# Designing a nanobody against a MazF family transcriptional regulator

The target is a MazF family transcriptional regulator from a marine sediment metagenome.

Target sequence: MELRRGHIISINKKEWQHSKSKPYRPALVVIEGKGEYTIAAPITHVKKRNKYCIEIHSPDDLVEGSLKYKVSYIKVNDTQPISNKSIRKIIGRINQEKIKEVLTILDEILEKKLIK

Starting nanobody (numbered sequentially, not by an antibody scheme): QVQLVESGGGLVQAGGSLRLSCAASGRTLPPLLMGWFRQAPGKEREFVAAITGVLGSTYYADSVKGRFTISRDNAKNTVYLQMNSLKPEDTAVYYCAAGFSVDSPEGYSRGSFYWGQGTQVTVSS

Modelled complex:
Amino acid sequence: MELRRGHIISINKKEWQHSKSKPYRPALVVIEGKGEYTIAAPITHVKKRNKYCIEIHSPDDLVEGSLKYKVSYIKVNDTQPISNKSIRKIIGRINQEKIKEVLTILDEILEKKLIK
Amino acid sequence: QVQLVESGGGLVQAGGSLRLSCAASGRTLPPLLMGWFRQAPGKEREFVAAITGVLGSTYYADSVKGRFTISRDNAKNTVYLQMNSLKPEDTAVYYCAAGFSVDSPEGYSRGSFYWGQGTQVTVSS
């Protein structure tokens, strides 16, 4: 299984120790890692009032696969490393416009952390 | 754990150039952010330059814009700082930093950021 930026993956909830949700959780691959780790953003169906959460519409924003809900949200402000061993499977891939939106928001978040 | 190793510091005359390198030692995660900070004697540590791991966007302190260039080699998990037109006020210990997460409440003061031990840059008149 070869991971690429923009893949939507299913991962074991134990990777996020404080998760109270289902055993498996979708996430967006942001930086594919060589070897042991990948950097990913969690995906949720629960909207929060957070400008760093980006809507995904299934199937319109996907080039492959599907998500359980018609509307889901990428939590860009929760982007973090995950173990490659926790990845169950690839369940889809977002389109280029959506990945560009995600990366732009991520850069904005990182810039603000530098200034503070 | 990640260990950052800086190199390339030294003594140089004003107007000269140096190139700093920072390599992650061992098996490391791809970073979201890598950068350089510096600390002169009696002063607080200050931001110098950073590069993001996703878009490769670069950021510079005003005092170094146009003179310093940050770049990266993703295959080697290494970041470089090319320092040109060096001035005596650039004299400091330069620290490499790497961040792997955006959810840290304290940014650089939490375990999501790693710091090198520093390399001395001295610019003589």

All structures and binding outcomes here come from computation, not measurement.

## The loops of the nanobody

Q: What happens with Y59->N in CDR2 and V102->W in CDR3?

A: The pair is predicted to be very harmful, and the starting design remains the baseline. There, binder Y59 rests on target E111 and L114, while binder V102 nestles among target N77, D78, T79, I109 and L110. The variant has no reliable pose. Lost aromatic surface or crowding by tryptophan could each be responsible.

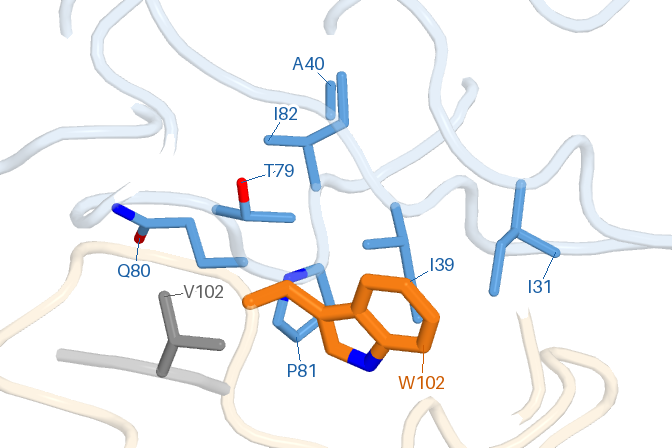
V102->W overlaid on the earlier pose near target I39, T79 and P81, with the old side chain gray, the new one orange and target residues blue. Each close-up shows one of several predicted models, with close polar atoms joined by dashes; the text follows the consensus of the predictions, so the two can differ.

Q: How does a variant with P30->R and L32->G in CDR1, plus D103->F in CDR3, fare?

A: It ranks far lower and cannot be placed with confidence. In the baseline, binder P30 touches target I31, binder L32 meets target I39, T79 and L110, and binder D103 only grazes target N77. Stripping nonpolar contact from CDR1 is a plausible cause, though no change is isolated.

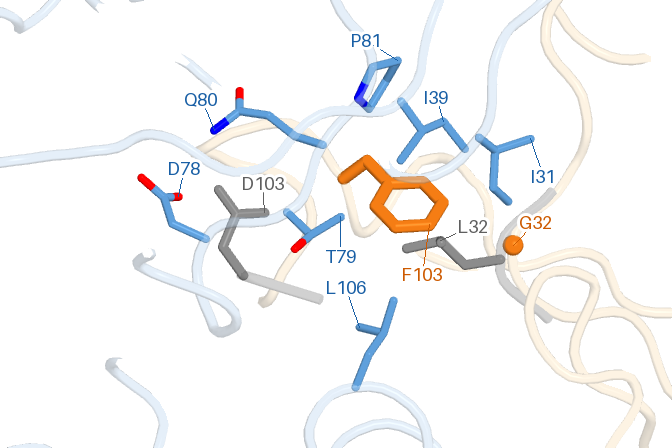
D103->F and L32->G overlaid on the earlier pose near target I31, I39, T79 and Q80.

Q: What about L55->F in CDR2 with Y108->W in CDR3?

A: These are expected to hurt, so the baseline stays. Binder L55 lies against the target helix at L103 and D107, and binder Y108 against target K113. The larger rings may fit poorly, but the model offers no dependable pose to check.

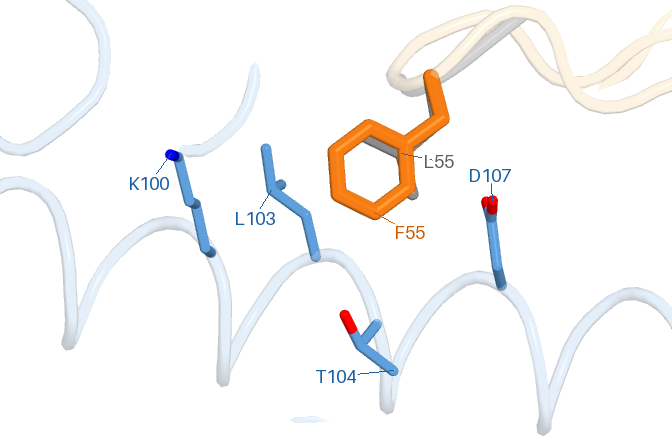
L55->F beside target L103, T104 and D107.

## The target's strands and helix

Q: What does L29->V do in CDR1?

A: It is predicted to be helpful and becomes the baseline. Leucine touches target Y37 and P81. Valine keeps Y37, leaves P81 and picks up I31, G33 and I39. The shorter, branched side chain seems to settle better into this largely nonpolar patch.

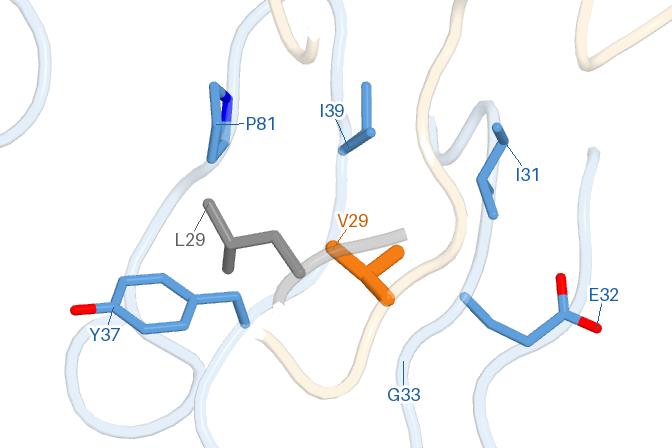
L29->V among target I31, G33, Y37, I39 and P81.

Q: How do L55->T in CDR2 and Y108->L in CDR3 compare with the baseline?

A: They are predicted to be harmless, with no real gain, and are not kept. Threonine preserves leucine's contacts with target L103 and D107 and adds a hydrogen bond to D107, perhaps offsetting its smaller nonpolar surface. Binder position 108 has no consistent target contact in either design.

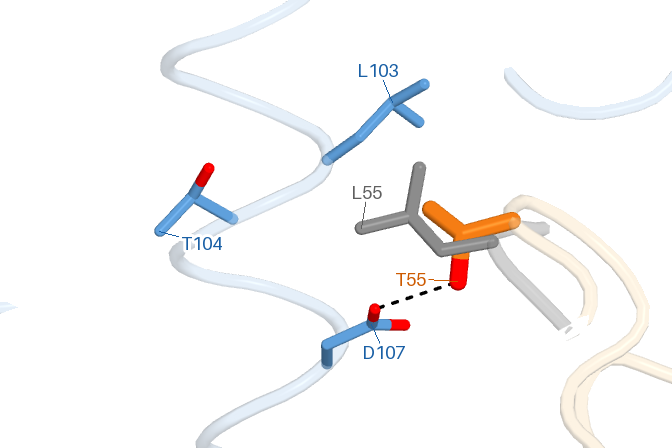
L55->T beside target L103, T104 and D107.

Q: What follows from V29->M in CDR1 and Y59->E in CDR2?

A: The variant ranks far lower. Methionine gives up target I31 and G33 and reaches P81, much as leucine does. Glutamate loses tyrosine's contacts with target E111 and L114 and puts a negative charge near E111. Both repulsion and poorer fit may contribute.

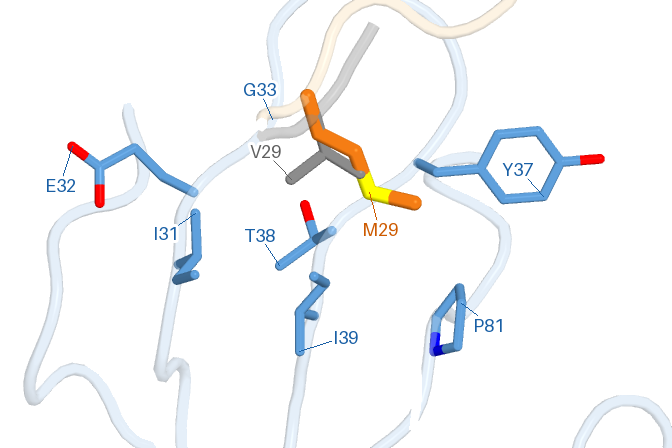
V29->M among target I31, Y37, I39 and P81.

Q: What is the effect of T52->L in CDR2 with S112->K in CDR3?

A: It is expected to hurt badly, and no trustworthy pose emerges. Baseline T52 hydrogen-bonds to target D107 and touches target L110, while binder S112 has no lasting contact. Leucine cannot make that bond, which makes it the likelier culprit, although lysine is not cleared.

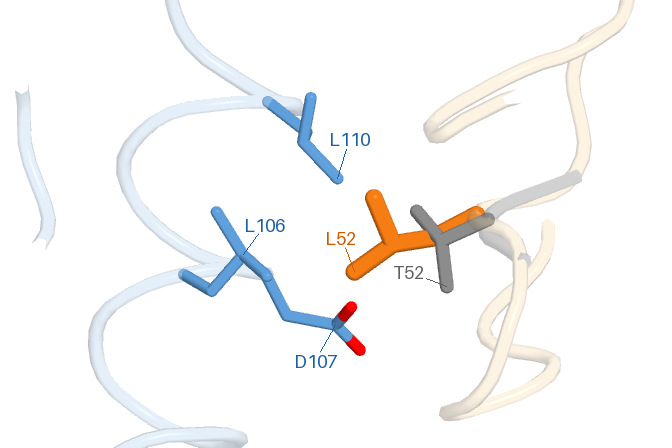
T52->L overlaid on the earlier pose near target L106, D107 and L110.

Q: How does V102->Q fare by itself in CDR3?

A: It is predicted to be very harmful. Baseline valine sits against target N77 and I109, with a backbone hydrogen bond to target T79. The glutamine variant finds no convincing pose, suggesting that a longer, polar side chain does not fit here.

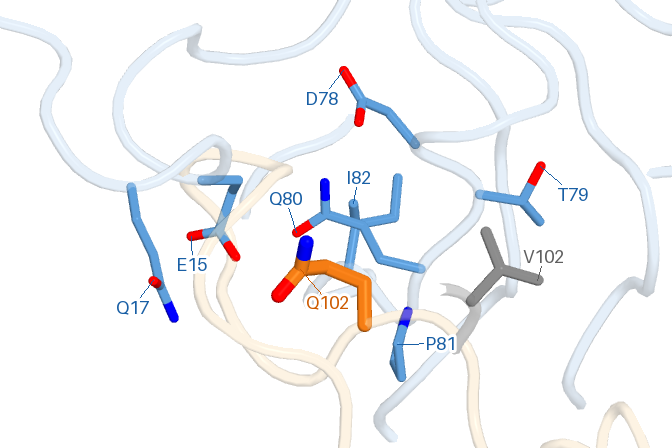
V102->Q overlaid on the earlier pose near target D78, T79, Q80 and P81.

Q: What does T52->H do in CDR2?

A: This variant ranks far lower. Histidine still touches target D107 and L110, but the hydrogen bond to D107 disappears. Binder L32 also loses target T79, and binder V54 loses target L106. As with leucine, the site appears to miss threonine's small size and hydroxyl.

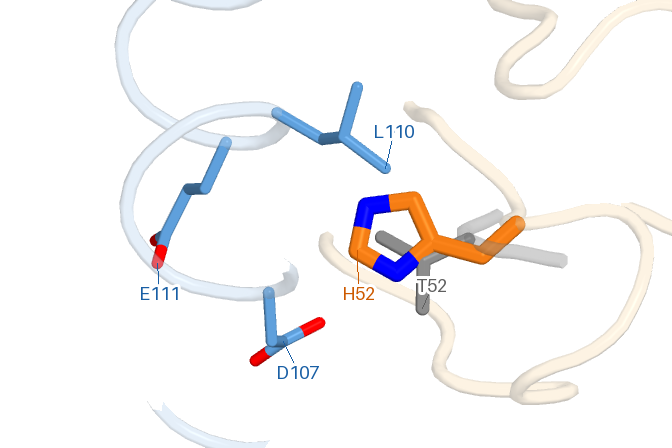
T52->H beside target D107, L110 and E111.

## CDR3 and the target's 77–81 segment

Q: Does E106->D in CDR3 matter?

A: It is predicted to be harmless, and the baseline is unchanged. Glutamate only brushes target N50 and N77, and aspartate makes no regular contact, so there is probably little to lose.

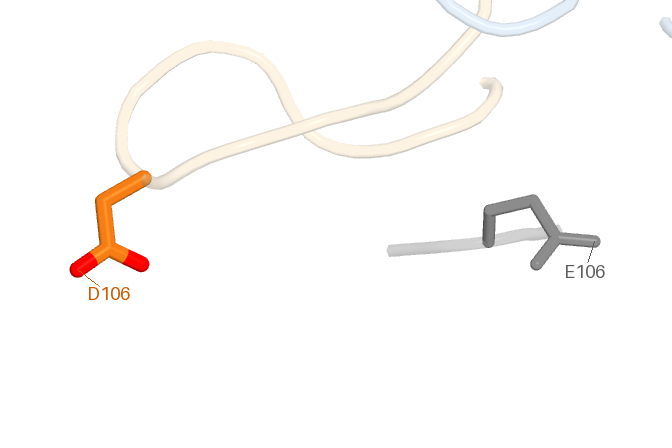
E106->D with the old binder overlaid on the new pose and no target residue close enough to draw.

Q: What happens with D103->F alone in CDR3?

A: It is expected to help and is carried forward. Aspartate's salt bridge to target K113 gives way to a ring lying on target D78 and Q80. Binder L32, F100 and F113 gain contacts with target L106, I39 and L114 respectively, while L32 loses target T79 and binder V54 loses target L106. The benefit may come from this wider repacking.

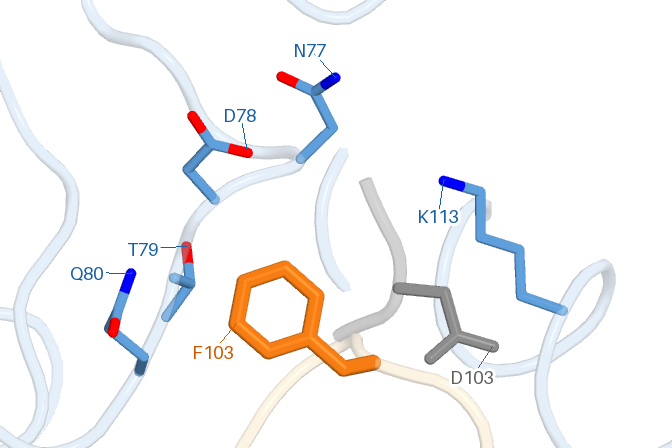
D103->F near target D78, Q80 and K113.

Q: How do Y59->D in CDR2 and F100->L in CDR3 perform?

A: They rank far lower, without a credible pose. Baseline Y59 covers target E111 and I115, and binder F100 touches target I39. An acid near E111 is again suspect. Each tested replacement of Y59 accompanies a steep drop, though always alongside another change.

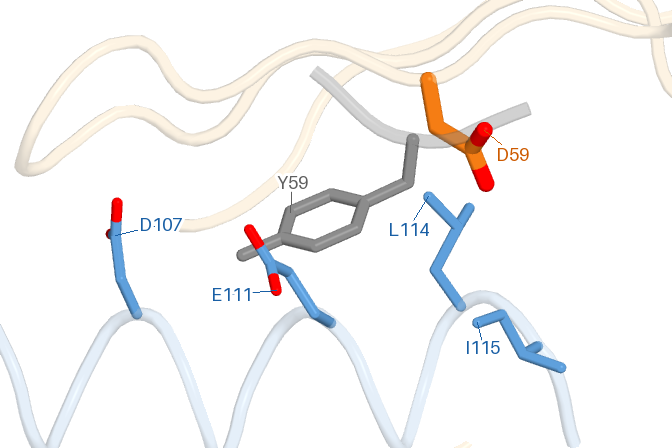
Y59->D near target D107, E111, L114 and I115.

Q: What comes of F100->Y, V102->A and S104->N, all in CDR3?

A: Together they are predicted to be helpful and form the new baseline. The ring at binder position 100 shifts from target I39 to P81. Alanine makes fewer contacts than valine but retains target N77 and the backbone bond to T79. Binder position 104 stays peripheral. Binder F47 and A50 move from target I115 to L114, so the interface may seat differently, and no single change can take the credit.

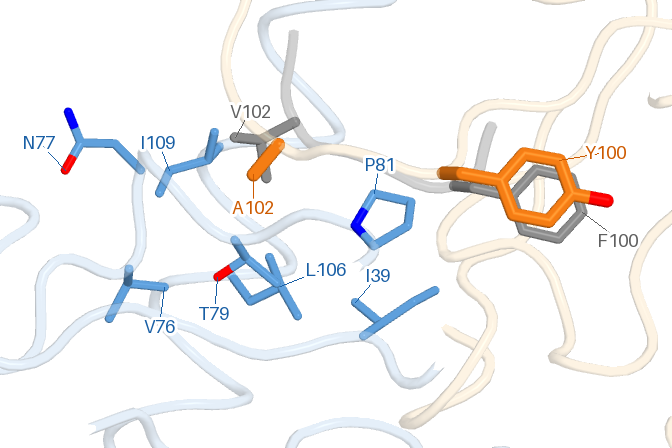
V102->A and F100->Y near target I39, N77, T79 and P81.

Q: What does N104->Q do in CDR3?

A: It ranks about level and is not adopted. Asparagine hardly reaches target K113, whereas glutamine lies against it and hydrogen-bonds to the backbone of target I109. The added contacts bring no evident gain, and the model does not show why.

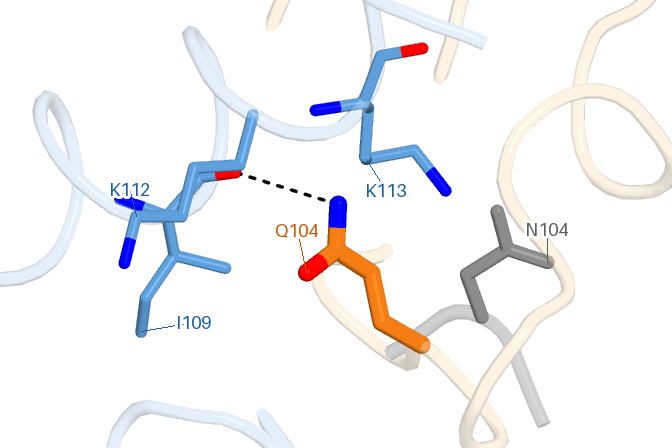
N104->Q beside target I109, K112 and K113.

## CDR2 and CDR3 between strand and helix

Q: How does a variant with G53->H in CDR2 and G99->L in CDR3 fare?

A: It ranks higher and takes over as the baseline. Neither glycine has a stable target contact. Histidine now reaches target I31, and leucine meets target L110 and K113. Binder S101 and F103 also gain hydrogen bonds to the backbone of target T79. Filling empty space plausibly helps, though the two contributions cannot be separated.

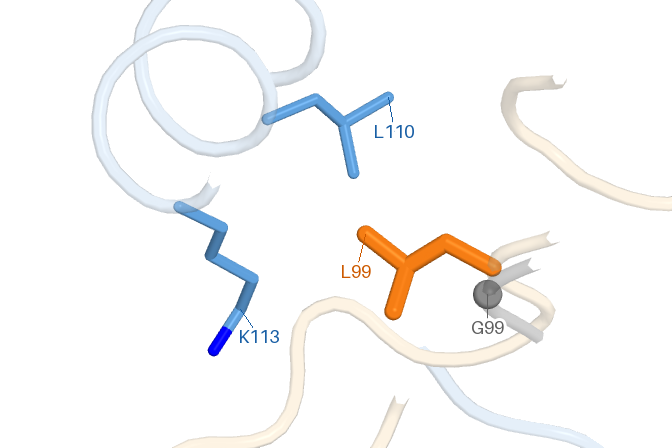
G99->L beside target L110 and K113.

Q: What about L55->V in CDR2 with Y100->L in CDR3?

A: The combination is expected to hurt and is dropped. Valine still meets target L103 and D107, and either residue at binder position 100 only skims target I39, Q80 and P81. However, binder S57 no longer rests against target D107, and binder Y59 loses its hydrogen bond to that residue's backbone, hinting at a looser CDR2.

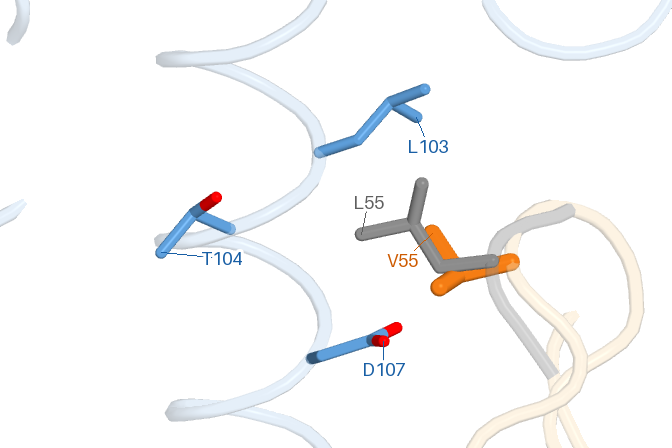
L55->V beside target L103, T104 and D107.

Q: What results from V29->Y in CDR1, with L99->S and S101->G in CDR3?

A: They are predicted to be harmful, leaving the baseline in place. Tyrosine trades target I31 and G33 for P81, like the other large residues at this position. Serine gives up leucine's hold on target L110 and K113, and glycine loses the hydrogen bond to target T79. Any of these could explain the decline.

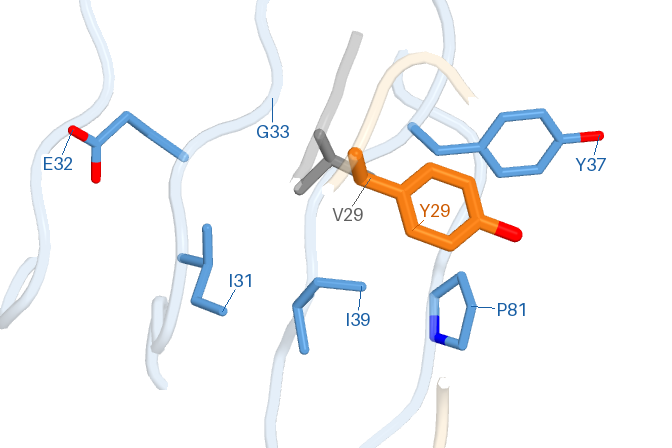
V29->Y among target I31, Y37, I39 and P81.

Q: What happens if F103->D restores the starting residue in CDR3?

A: The change is predicted to be harmless, and the baseline keeps F103. Phenylalanine's contacts with target D78 and Q80, and its backbone bonds to N77 and T79, are exchanged for the salt bridge to target K113. Binder A102 gains a backbone bond to target D78. Phenylalanine's earlier advantage thus seems to depend on the surrounding residues.

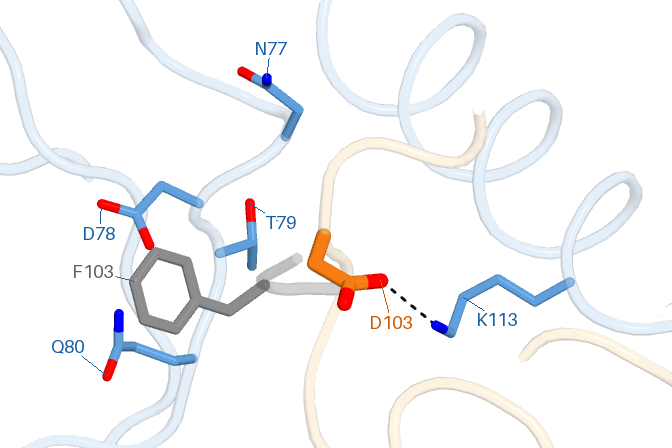
F103->D near target N77, D78, Q80 and K113.

## What this target wants from a binder

The best design overall carries L29->V, G53->H, G99->L, F100->Y, V102->A, D103->F and S104->N. It ranks far higher than the start, with a confidently modelled interface.

Final sequence: QVQLVESGGGLVQAGGSLRLSCAASGRTVPPLLMGWFRQAPGKEREFVAAITHVLGSTYYADSVKGRFTISRDNAKNTVYLQMNSLKPEDTAVYYCAALYSAFNPEGYSRGSFYWGQGTQVTVSS

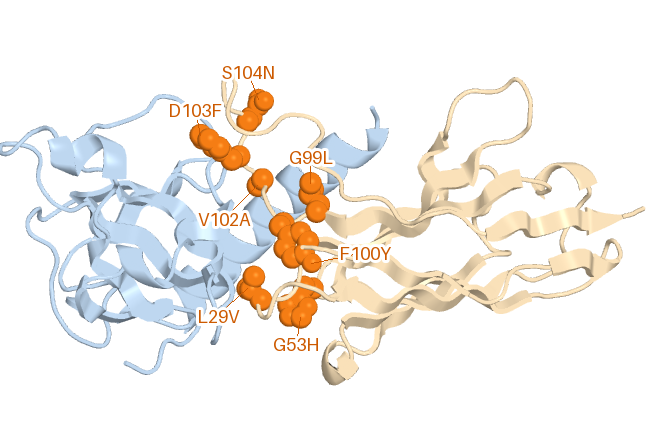
The final complex, with the target pale blue, the binder pale orange and side chains that differ from the start as orange spheres.

On the target's I31, Y37 and I39 patch, the predictions favor a compact nonpolar residue, valine, at binder position 29, supported by binder P30 and L32. Longer side chains at 29 reach P81 instead of I31.

Along the target helix, they favor binder T52 hydrogen-bonding to D107, binder L55 over L103 (threonine also appears tolerated), and binder Y59 against E111 and L114. Binder L33, F37, F47, A50 and F113 also surround target L114. Histidine at binder position 53 and leucine at 99 are favored as a pair, reaching target I31 and L110.

At the target's N77 to Q80 segment, the predictions favor backbone hydrogen bonding from CDR3, with a small nonpolar residue at binder position 102. Binder position 103 accepts phenylalanine or aspartate in the final setting, and the conservative changes at 104 and 106 matter little.

The predictions argue against bulkier residues at binder positions 52 and 102. With less certainty, since those changes come in combinations, they also disfavor acids near target E111 and removing the side chains of binder L32 or L99.